Student: The site includes a methionine on a strand, among isoleucines and leucines. What protein is this?

Tutor: A hydrogenase maturation protease from Bacilli, possibly just one domain of it. Every structure and binding outcome here is computed, and none is measured.

Student: Here is the target: MKCQITETGYLQIPSEIAQRYFATGAVIAILDEHDLLIMPVNYVGAGGLILKYRNAKGDRSVLVSELLPDDVDYGPRTVEWDENALALRIPLYVK

The binder is a nanobody, which starts as: QVQLQESGGGLVQAGGSLRLSCTVSGRIFDNSLVGWFRQAAGKGREFVAAMILIGGITYHTDSVKGRFTISKDSAKNTMYLQMNSLKPEDTAVYYCAHTSRPTSLREAESYDNWGQGTQVTVSS

The predicted pose of the binder on its target:
């Protein structure tokens, strides 16, 4: 599975991932060492985020710039669903 | 505002056990992050364990994994740190911390509210 980090600090989530894991559109985004975790939730509290639609296909995005360390490059990321964290795991440092 | 109170610290022999408690008062959101940090003399605060309250997902630093367990009692608004197989290097002031706007699991700077700390001393 692949996501993209844009140069403006957005995480772009393709529609197939968003439909499978993020039906409500409400998430918690949190840093775990060198990985970004996106956890689906049923509603948004004070610290939660809403995924925005990018297009009619259902591609989503969320601003994560405040979570990203300064040295994280933009571009594609190979992501996985982490069953232990119940979250999408996005490695921030590739290669 | 959220207020935190730790208890359960003390002096214990190496190999022993303690259970720390953190009573949380104030409004708590399901997406809150609650954690334990520790500070040995002359050092900065070090991450020990955390829980995201929604779903009860827990995280532990490698040096305590298998020995320490974070848990909660939702009826009492109390979080626990069960510490087993204690070692002298576990000696520190242990702090409970909370944030309703989680950004990083392991960084003390990500937590808004802190307890006063409780001393744990592990003798050899």
């Amino acid at each position: 599975m692949k996501c993209q980090i844009t140069e403006t600090g957005y995480l772009q989530i393709p529609s197939e991932i968003a439909q499978r894991y993020f039906a409500t559109g409400a998430v918690i985004a949190i840093l775990d060492e060198h990985d970004l975790l996106i956890m689906p939730v049923n509603y948004v509290g004070a610290g939660g985020l809403i995924l925005k639609y990018r297009n009619a296909k259902g591609d989503r995005s969320v601003l994560v710039s405040e979570l990203l360390p300064d040295d994280v490059d933009y571009g594609p990321r190979t992501v996985e669903w982490d069953e232990n964290a119940l979250a999408l795991r996005i490695p921030l440092y590739v290669k | 505002q959220v207020q935190l109170q730790e208890s359960g610290g003390g002096l214990v022999q190496a190999g022993g056990s303690l259970r720390l408690s953190c009573t949380v008062s104030g409004r708590i959101f399901d997406n809150s992050l609650v954690g334990w940090f520790r500070q040995a003399a002359g050092k900065g605060r070090e991450f020990v364990a955390a829980m995201i309250l929604i779903g009860g997902i827990t995280y532990h630093t490698d040096s305590v994994k298998g020995r320490f367990t974070i848990s909660k009692d939702s009826a009492k608004n109390t979080m626990y740190l069960q510490m087993n197989s204690l070692k002298p290097e576990d000696t520190a002031v242990y702090y409970c911390a909370h944030t309703s706007r989680p950004t990083s699991l392991r960084e003390a700077e990500s937590y808004d509210n802190w307890g006063q700390g409780t001393q744990v001393t592990v003798s050899s």

Numbering runs sequentially along each chain, with no antibody scheme. Each variant alters the best binder so far, the incumbent. Tell me what tyrosines in place of its Asn31 and Arg106 do to affinity.

Tutor: They lower predicted affinity sharply. Asn31, in CDR1, rests on target Ile28, while Arg106, in CDR3, forms salt bridges with target Asp32 and Glu33. Tyrosine cannot supply that charge, a plausible cost, but the variant has no reliable pose to inspect.

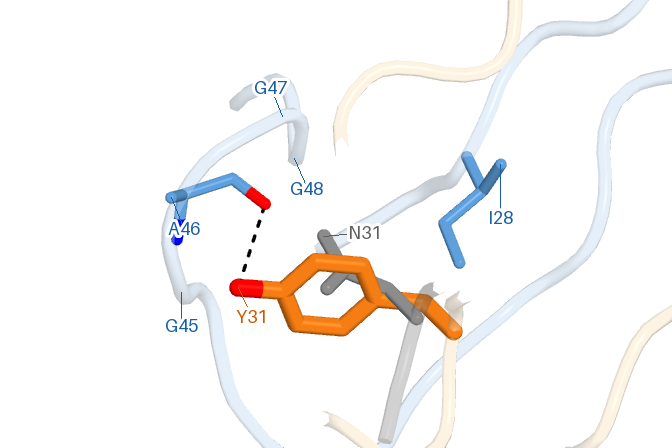
Tyrosine in place of binder Asn31, near target Ile28 and Gly45 to Gly48, with the old side chain gray, the new orange and the target blue. The close-ups each come from a single predicted structure, whose polar contacts are dashed; only those that persist from model to model count as bonds in the text.

Student: Determine whether binding rises with methionine in place of Ile52 and tyrosine in place of Ser100.

Tutor: No, predicted binding stays about flat. In CDR2, Met52 keeps target Met39 and adds Ile28, but binder Tyr59 loses target Leu37, perhaps offsetting that. Tyr100, like serine, only grazes target Ala46. The incumbent stays.

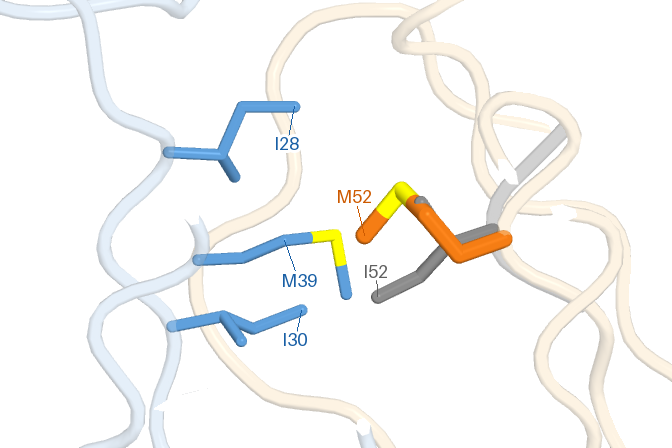
Methionine in place of binder Ile52, with target Ile28, Ile30 and Met39.

Student: Are methionine in place of Ile54 and lysine in place of Leu105 likely to harm binding?

Tutor: Yes, likely very harmful, with no dependable pose. In the incumbent, Ile54 meets target Val41, and Leu105 lies against target Ile30 and Asp32, hydrogen bonding to Leu31 through the backbones. A charge may sit poorly beside Ile30, though either substitution could be responsible.

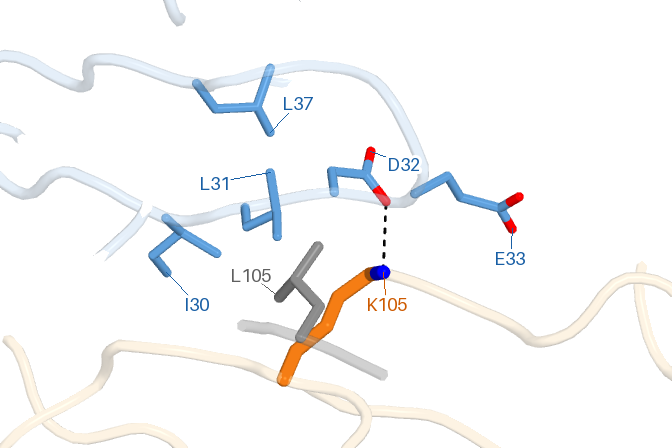
Lysine in place of binder Leu105, with target Ile30 to Glu33 and Leu37.

Student: What do tyrosine in place of Asp30 and glutamine in place of Asn31 do to affinity?

Tutor: They leave predicted affinity roughly unchanged. Tyr30 still touches target Tyr43 but loses aspartate's hydrogen bond to it. The longer Gln31 keeps target Ile28 and hydrogen bonds to the backbone of Gly45 and Ala46. Gain and loss may cancel, and neither substitution is kept.

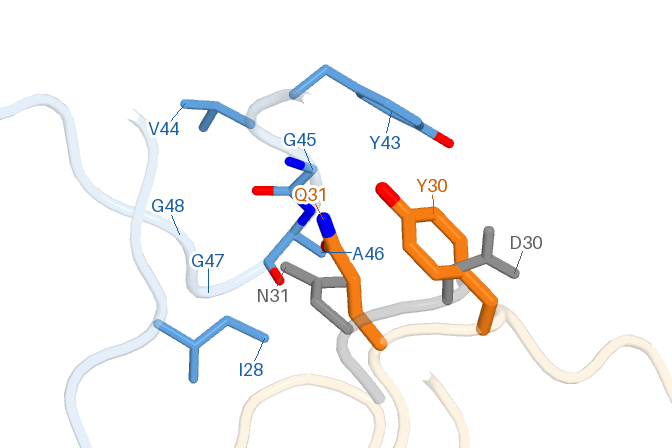
Tyrosine and glutamine in place of binder Asp30 and Asn31, with target Ile28, Tyr43, Gly45 and Ala46.

Student: Does binding rise with aspartate in place of Ser104 and lysine in place of Arg106?

Tutor: No, it is predicted to fall steeply, and no convincing pose emerges. Ser104 only brushes target Ile30 and Leu31. Lysine preserves arginine's charge, but the added aspartate might be repelled by target Asp32 and Glu33.

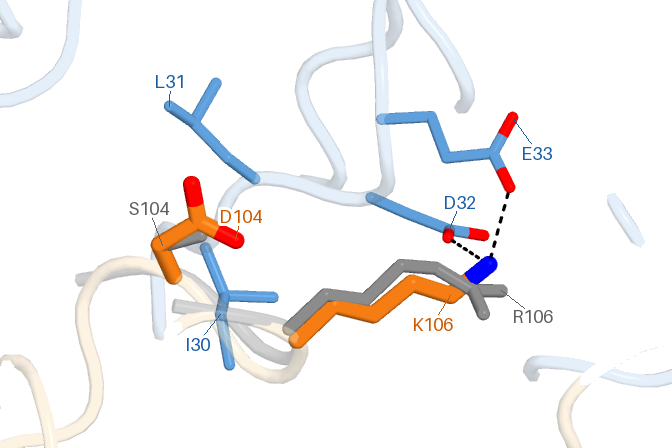
Aspartate and lysine in place of binder Ser104 and Arg106, with target Ile30 to Glu33.

Student: Are isoleucines in place of Thr103 and Leu105 likely to be harmful?

Tutor: No, likely very beneficial, and this becomes the incumbent. Both positions keep their backbone hydrogen bonds to target Leu31. Ile103 meets target Leu67 as threonine did, with a more hydrophobic side chain, while Ile105 adds packing against Leu31 to its contacts with Ile30 and Asp32. Isoleucine favors an extended backbone, which may suit pairing with this strand.

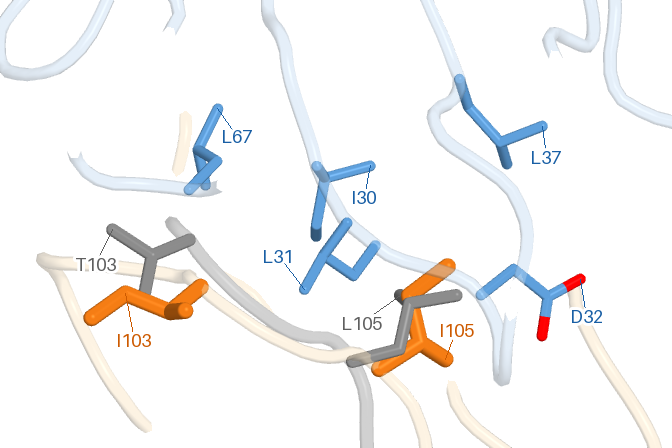
Isoleucines in place of binder Thr103 and Leu105, with target Ile30, Leu31, Asp32 and Leu67.

Student: Tell me what methionine in place of Leu33 and leucine in place of Ile105 do to affinity.

Tutor: They lower it greatly in the prediction. Met33 settles against target Ile30, which Leu33 only skims. Leu105 keeps the backbone bond but gives up packing against target Leu31. That hints at a preference for isoleucine at 105, though the methionine clouds the comparison.

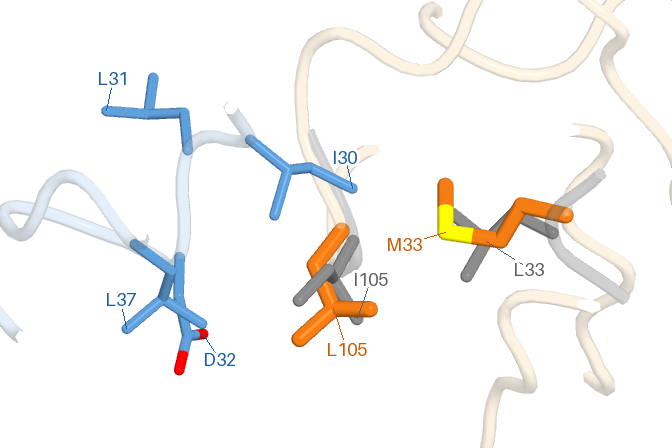
Methionine and leucine in place of binder Leu33 and Ile105, with target Ile30, Leu31, Asp32 and Leu37.

Student: Determine whether binding rises with glycine in place of Ile103 and alanine in place of Ser104.

Tutor: No, modelled binding falls. Gly103 keeps the backbone bond but has no side chain to reach target Leu67. Ala104 makes fuller contact with target Leu31, while other contacts shuffle, binder Pro102 moving from target Ile30 to Ile28. Glycine may also loosen the loop.

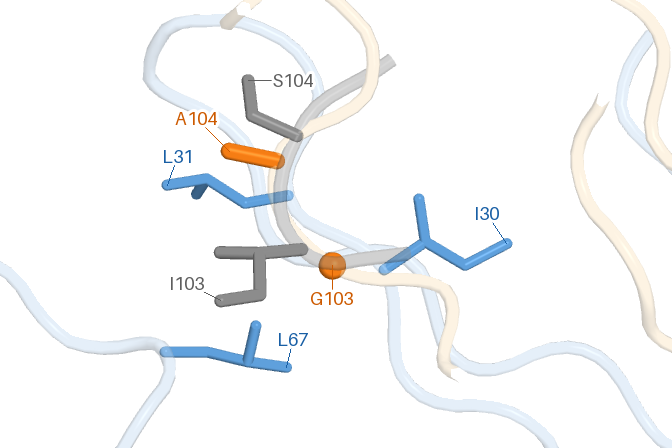
Glycine and alanine in place of binder Ile103 and Ser104, with target Ile30, Leu31 and Leu67.

Student: Would phenylalanine in place of Ile54 and methionine in place of Tyr59 be harmful?

Tutor: Yes, the expected harm is large. Phe54 meets target Val41 and Tyr43 just as isoleucine does, but Met59 trades target Leu37 for Ala85. Binder Asn31 and Ile105 also lose packing against target Ile28 and Leu31, respectively, suggesting a wider shift in fit.

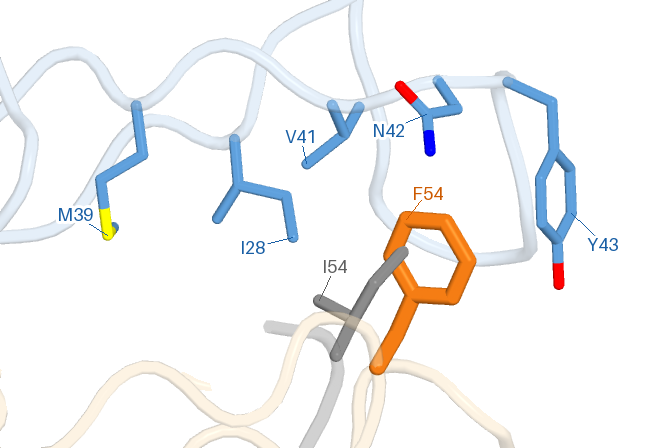
Phenylalanine in place of binder Ile54, with target Ile28, Met39, Val41 and Tyr43.

Student: What do valine in place of Ile103 and lysine in place of Arg106 do to affinity?

Tutor: Computed affinity drops a long way. Lys106 retains the salt bridges to target Asp32 and Glu33, whereas the shorter Val103 keeps its backbone bond but misses target Leu67. Binder Asp30 and Ile57 also lose packing against target Tyr43 and Met39, respectively. Losing Leu67 may matter, but lysine is not cleared.

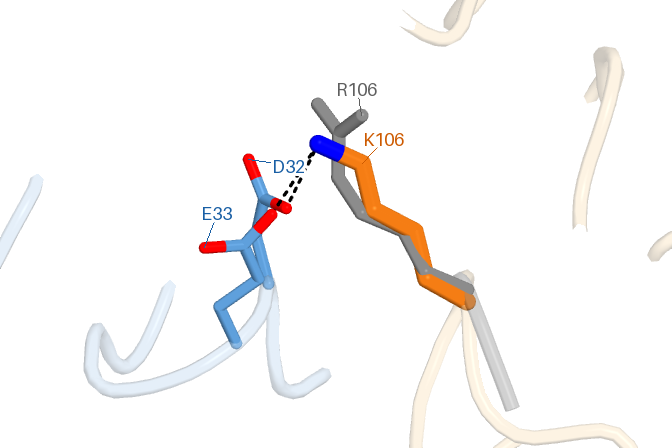
Lysine in place of binder Arg106, with target Asp32 and Glu33.

Student: Does binding rise with tryptophan in place of Asp30 and alanine in place of Ile52?

Tutor: No, predicted binding falls heavily. Trp30 spreads across target Ile28, Val41, Tyr43 and Gly45, without aspartate's hydrogen bond. Ala52 and binder Ile57 both lose target Met39. Broader contact at one spot may not repay uncovering that hydrophobic side chain.

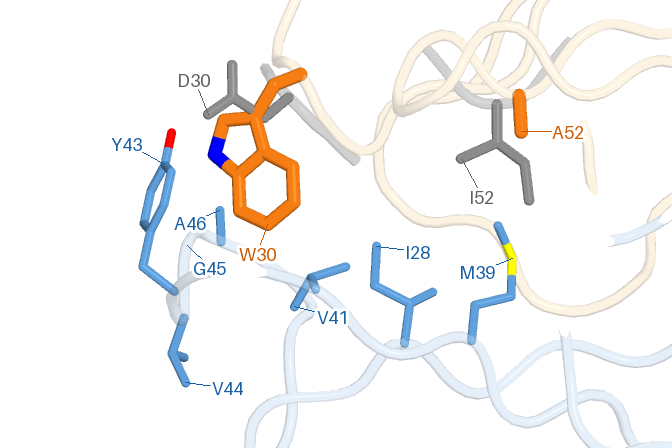
Tryptophan and alanine in place of binder Asp30 and Ile52, with target Ile28, Met39, Val41 and Tyr43.

Student: Are valines in place of Asn31 and Gly55 likely to be harmful?

Tutor: No, likely beneficial, and both are carried forward. In the incumbent, Asn31 touches target Ile28 and Ala46 and hydrogen bonds to the Ala46 backbone. Val31 forgoes that bond and nestles against Ile28 and Gly47. Val55 reaches target Met39, where glycine has no lasting contact. Both add nonpolar surface, which plausibly suits this patch.

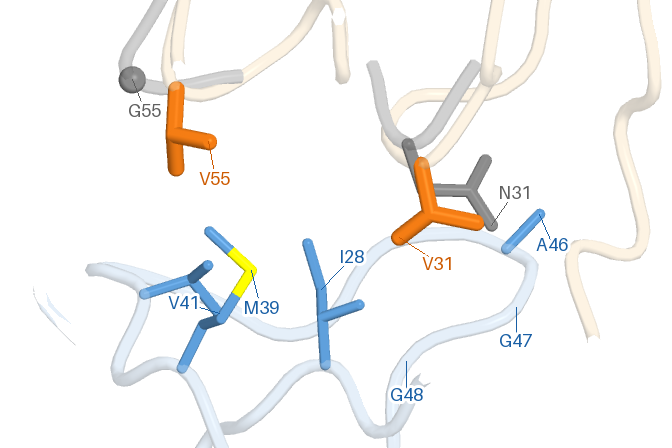
Valines in place of binder Asn31 and Gly55, with target Ile28, Met39, Ala46 and Gly47.

Student: Tell me what lysine in place of Asp30 and phenylalanine in place of Ile103 do to affinity.

Tutor: They lower predicted affinity substantially. Asp30 now rests on target Gly45, whereas Lys30 only grazes Tyr43. Phe103 holds the backbone bond to target Leu31 but loses Leu67 despite its size, so shape may count for more than bulk.

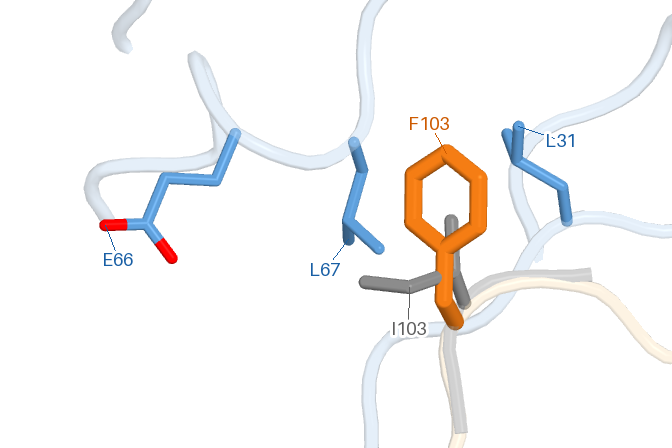
Phenylalanine in place of binder Ile103, with target Leu31, Glu66 and Leu67.

Student: Determine whether binding rises with valine in place of Ile52 and threonine in place of Ile57.

Tutor: Yes, it rises in the prediction, giving a new incumbent. Val52 keeps target Met39 but releases Ile30, which binder Leu33 now engages. Thr57 leaves target Met39 and stays on Ala85 and Leu86. Smaller side chains may ease crowding, but the contacts alone do not explain the gain.

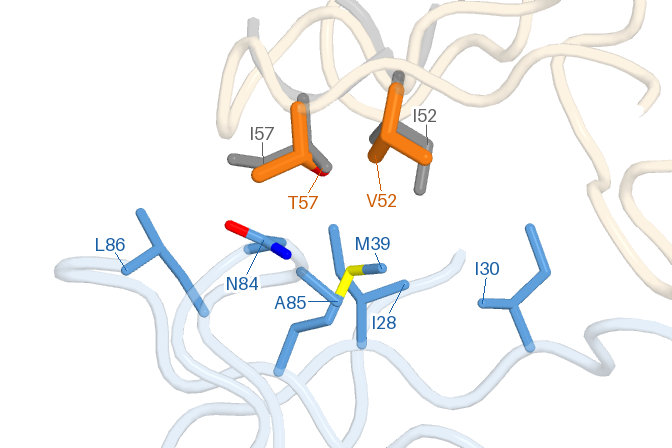
Valine and threonine in place of binder Ile52 and Ile57, with target Ile30, Met39, Ala85 and Leu86.

Student: Are serine in place of Pro102 and phenylalanine in place of Ser104 likely to hurt?

Tutor: Yes, severely, by prediction. Phe104 gains packing against target Leu31, and binder Thr57 picks up target Met39. But Ser102 loses proline's hold on target Ile30, and binder Leu33 leaves it too. Proline's ring may both cover Ile30 and stiffen CDR3.

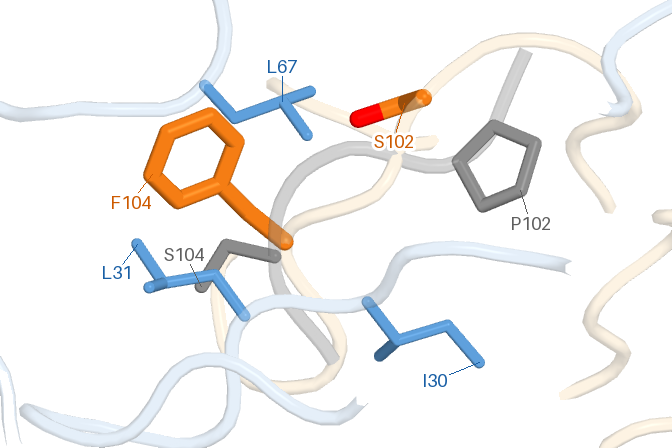
Serine and phenylalanine in place of binder Pro102 and Ser104, with target Ile30, Leu31 and Leu67.

Student: What do phenylalanine in place of Val52 and threonine in place of Ser100 do to affinity?

Tutor: They lower modelled affinity. Phe52 extends beyond target Met39 to Ile28 and Ile30, while binder Leu33 loses target Ile30 and binder Tyr59 loses target Asp32. The ring may displace its neighbors. Thr100 stays marginal, brushing target Gly47 instead of Ala46.

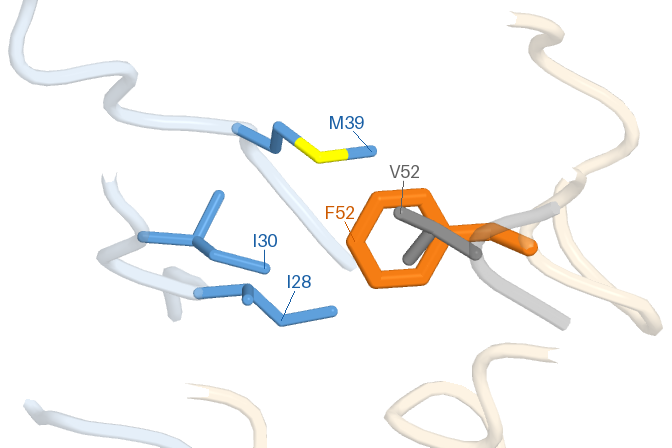
Phenylalanine in place of binder Val52, with target Ile28, Ile30 and Met39.

Student: Does binding rise with asparagine in place of Tyr59 and tyrosine in place of Ile105?

Tutor: No, a large fall is predicted. Asn59 hydrogen bonds to target Asp32 but surrenders the ring's packing against Asp32, Leu37 and Ala85, perhaps a poor trade. Tyr105 keeps isoleucine's contacts and adds target Met39, though it could crowd the site.

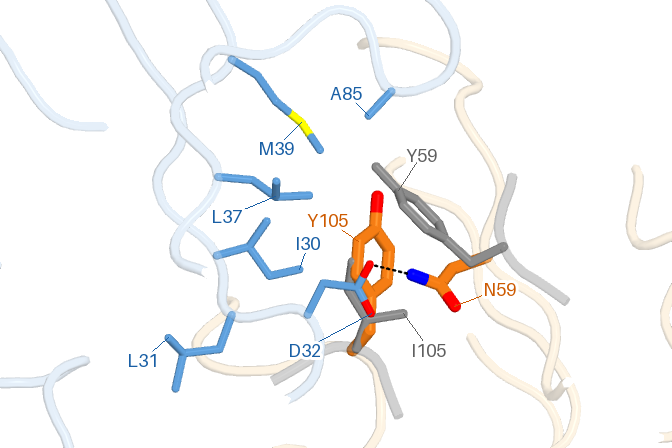
Asparagine and tyrosine in place of binder Tyr59 and Ile105, with target Ile30, Asp32, Leu37, Met39 and Ala85.

Student: Which design is best overall?

Tutor: The one carrying Val31, Val52, Val55, Thr57, Ile103 and Ile105. It is predicted to bind far better than the start, with a confidently modelled interface, although Val55 no longer shows a steady contact. Its sequence is: QVQLQESGGGLVQAGGSLRLSCTVSGRIFDVSLVGWFRQAAGKGREFVAAMVLIVGTTYHTDSVKGRFTISKDSAKNTMYLQMNSLKPEDTAVYYCAHTSRPISIREAESYDNWGQGTQVTVSS

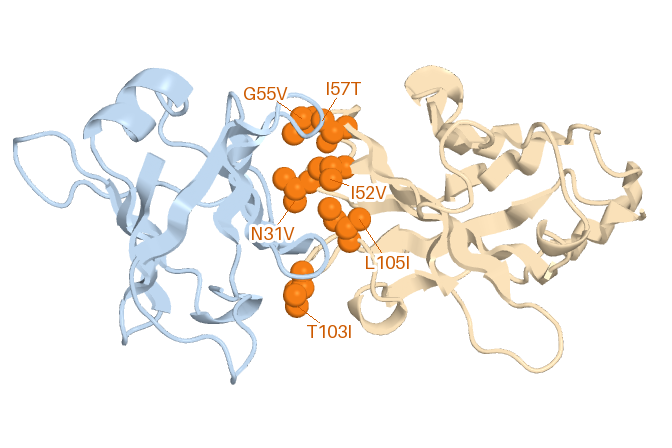
The final complex, with the target pale blue, the binder pale orange and the side chains that differ from the start as orange spheres.

Student: What does this target want from a binder?

Tutor: The predictions favor a CDR3 that pairs with the backbone of target Leu31 through isoleucines at 103 and 105, the first also reaching target Leu67. Beside them, Pro102 covers target Ile30, and Arg106 complements target Asp32 and Glu33.

Elsewhere they favor mostly compact, nonpolar side chains: Val31 on target Ile28, Leu33 on target Ile30, Val52 on target Met39, and Ile54 on target Val41 and Tyr43. Thr57 suits target Ala85 and Leu86, and Tyr59 supplies a ring across target Asp32, Leu37 and Ala85.

They argue against losing the Leu67 contact, uncovering Ile30 or Met39, putting charge at binder positions 104 or 105, and adding bulky rings merely for more contact. Since the substitutions come in pairs, each single preference remains an inference.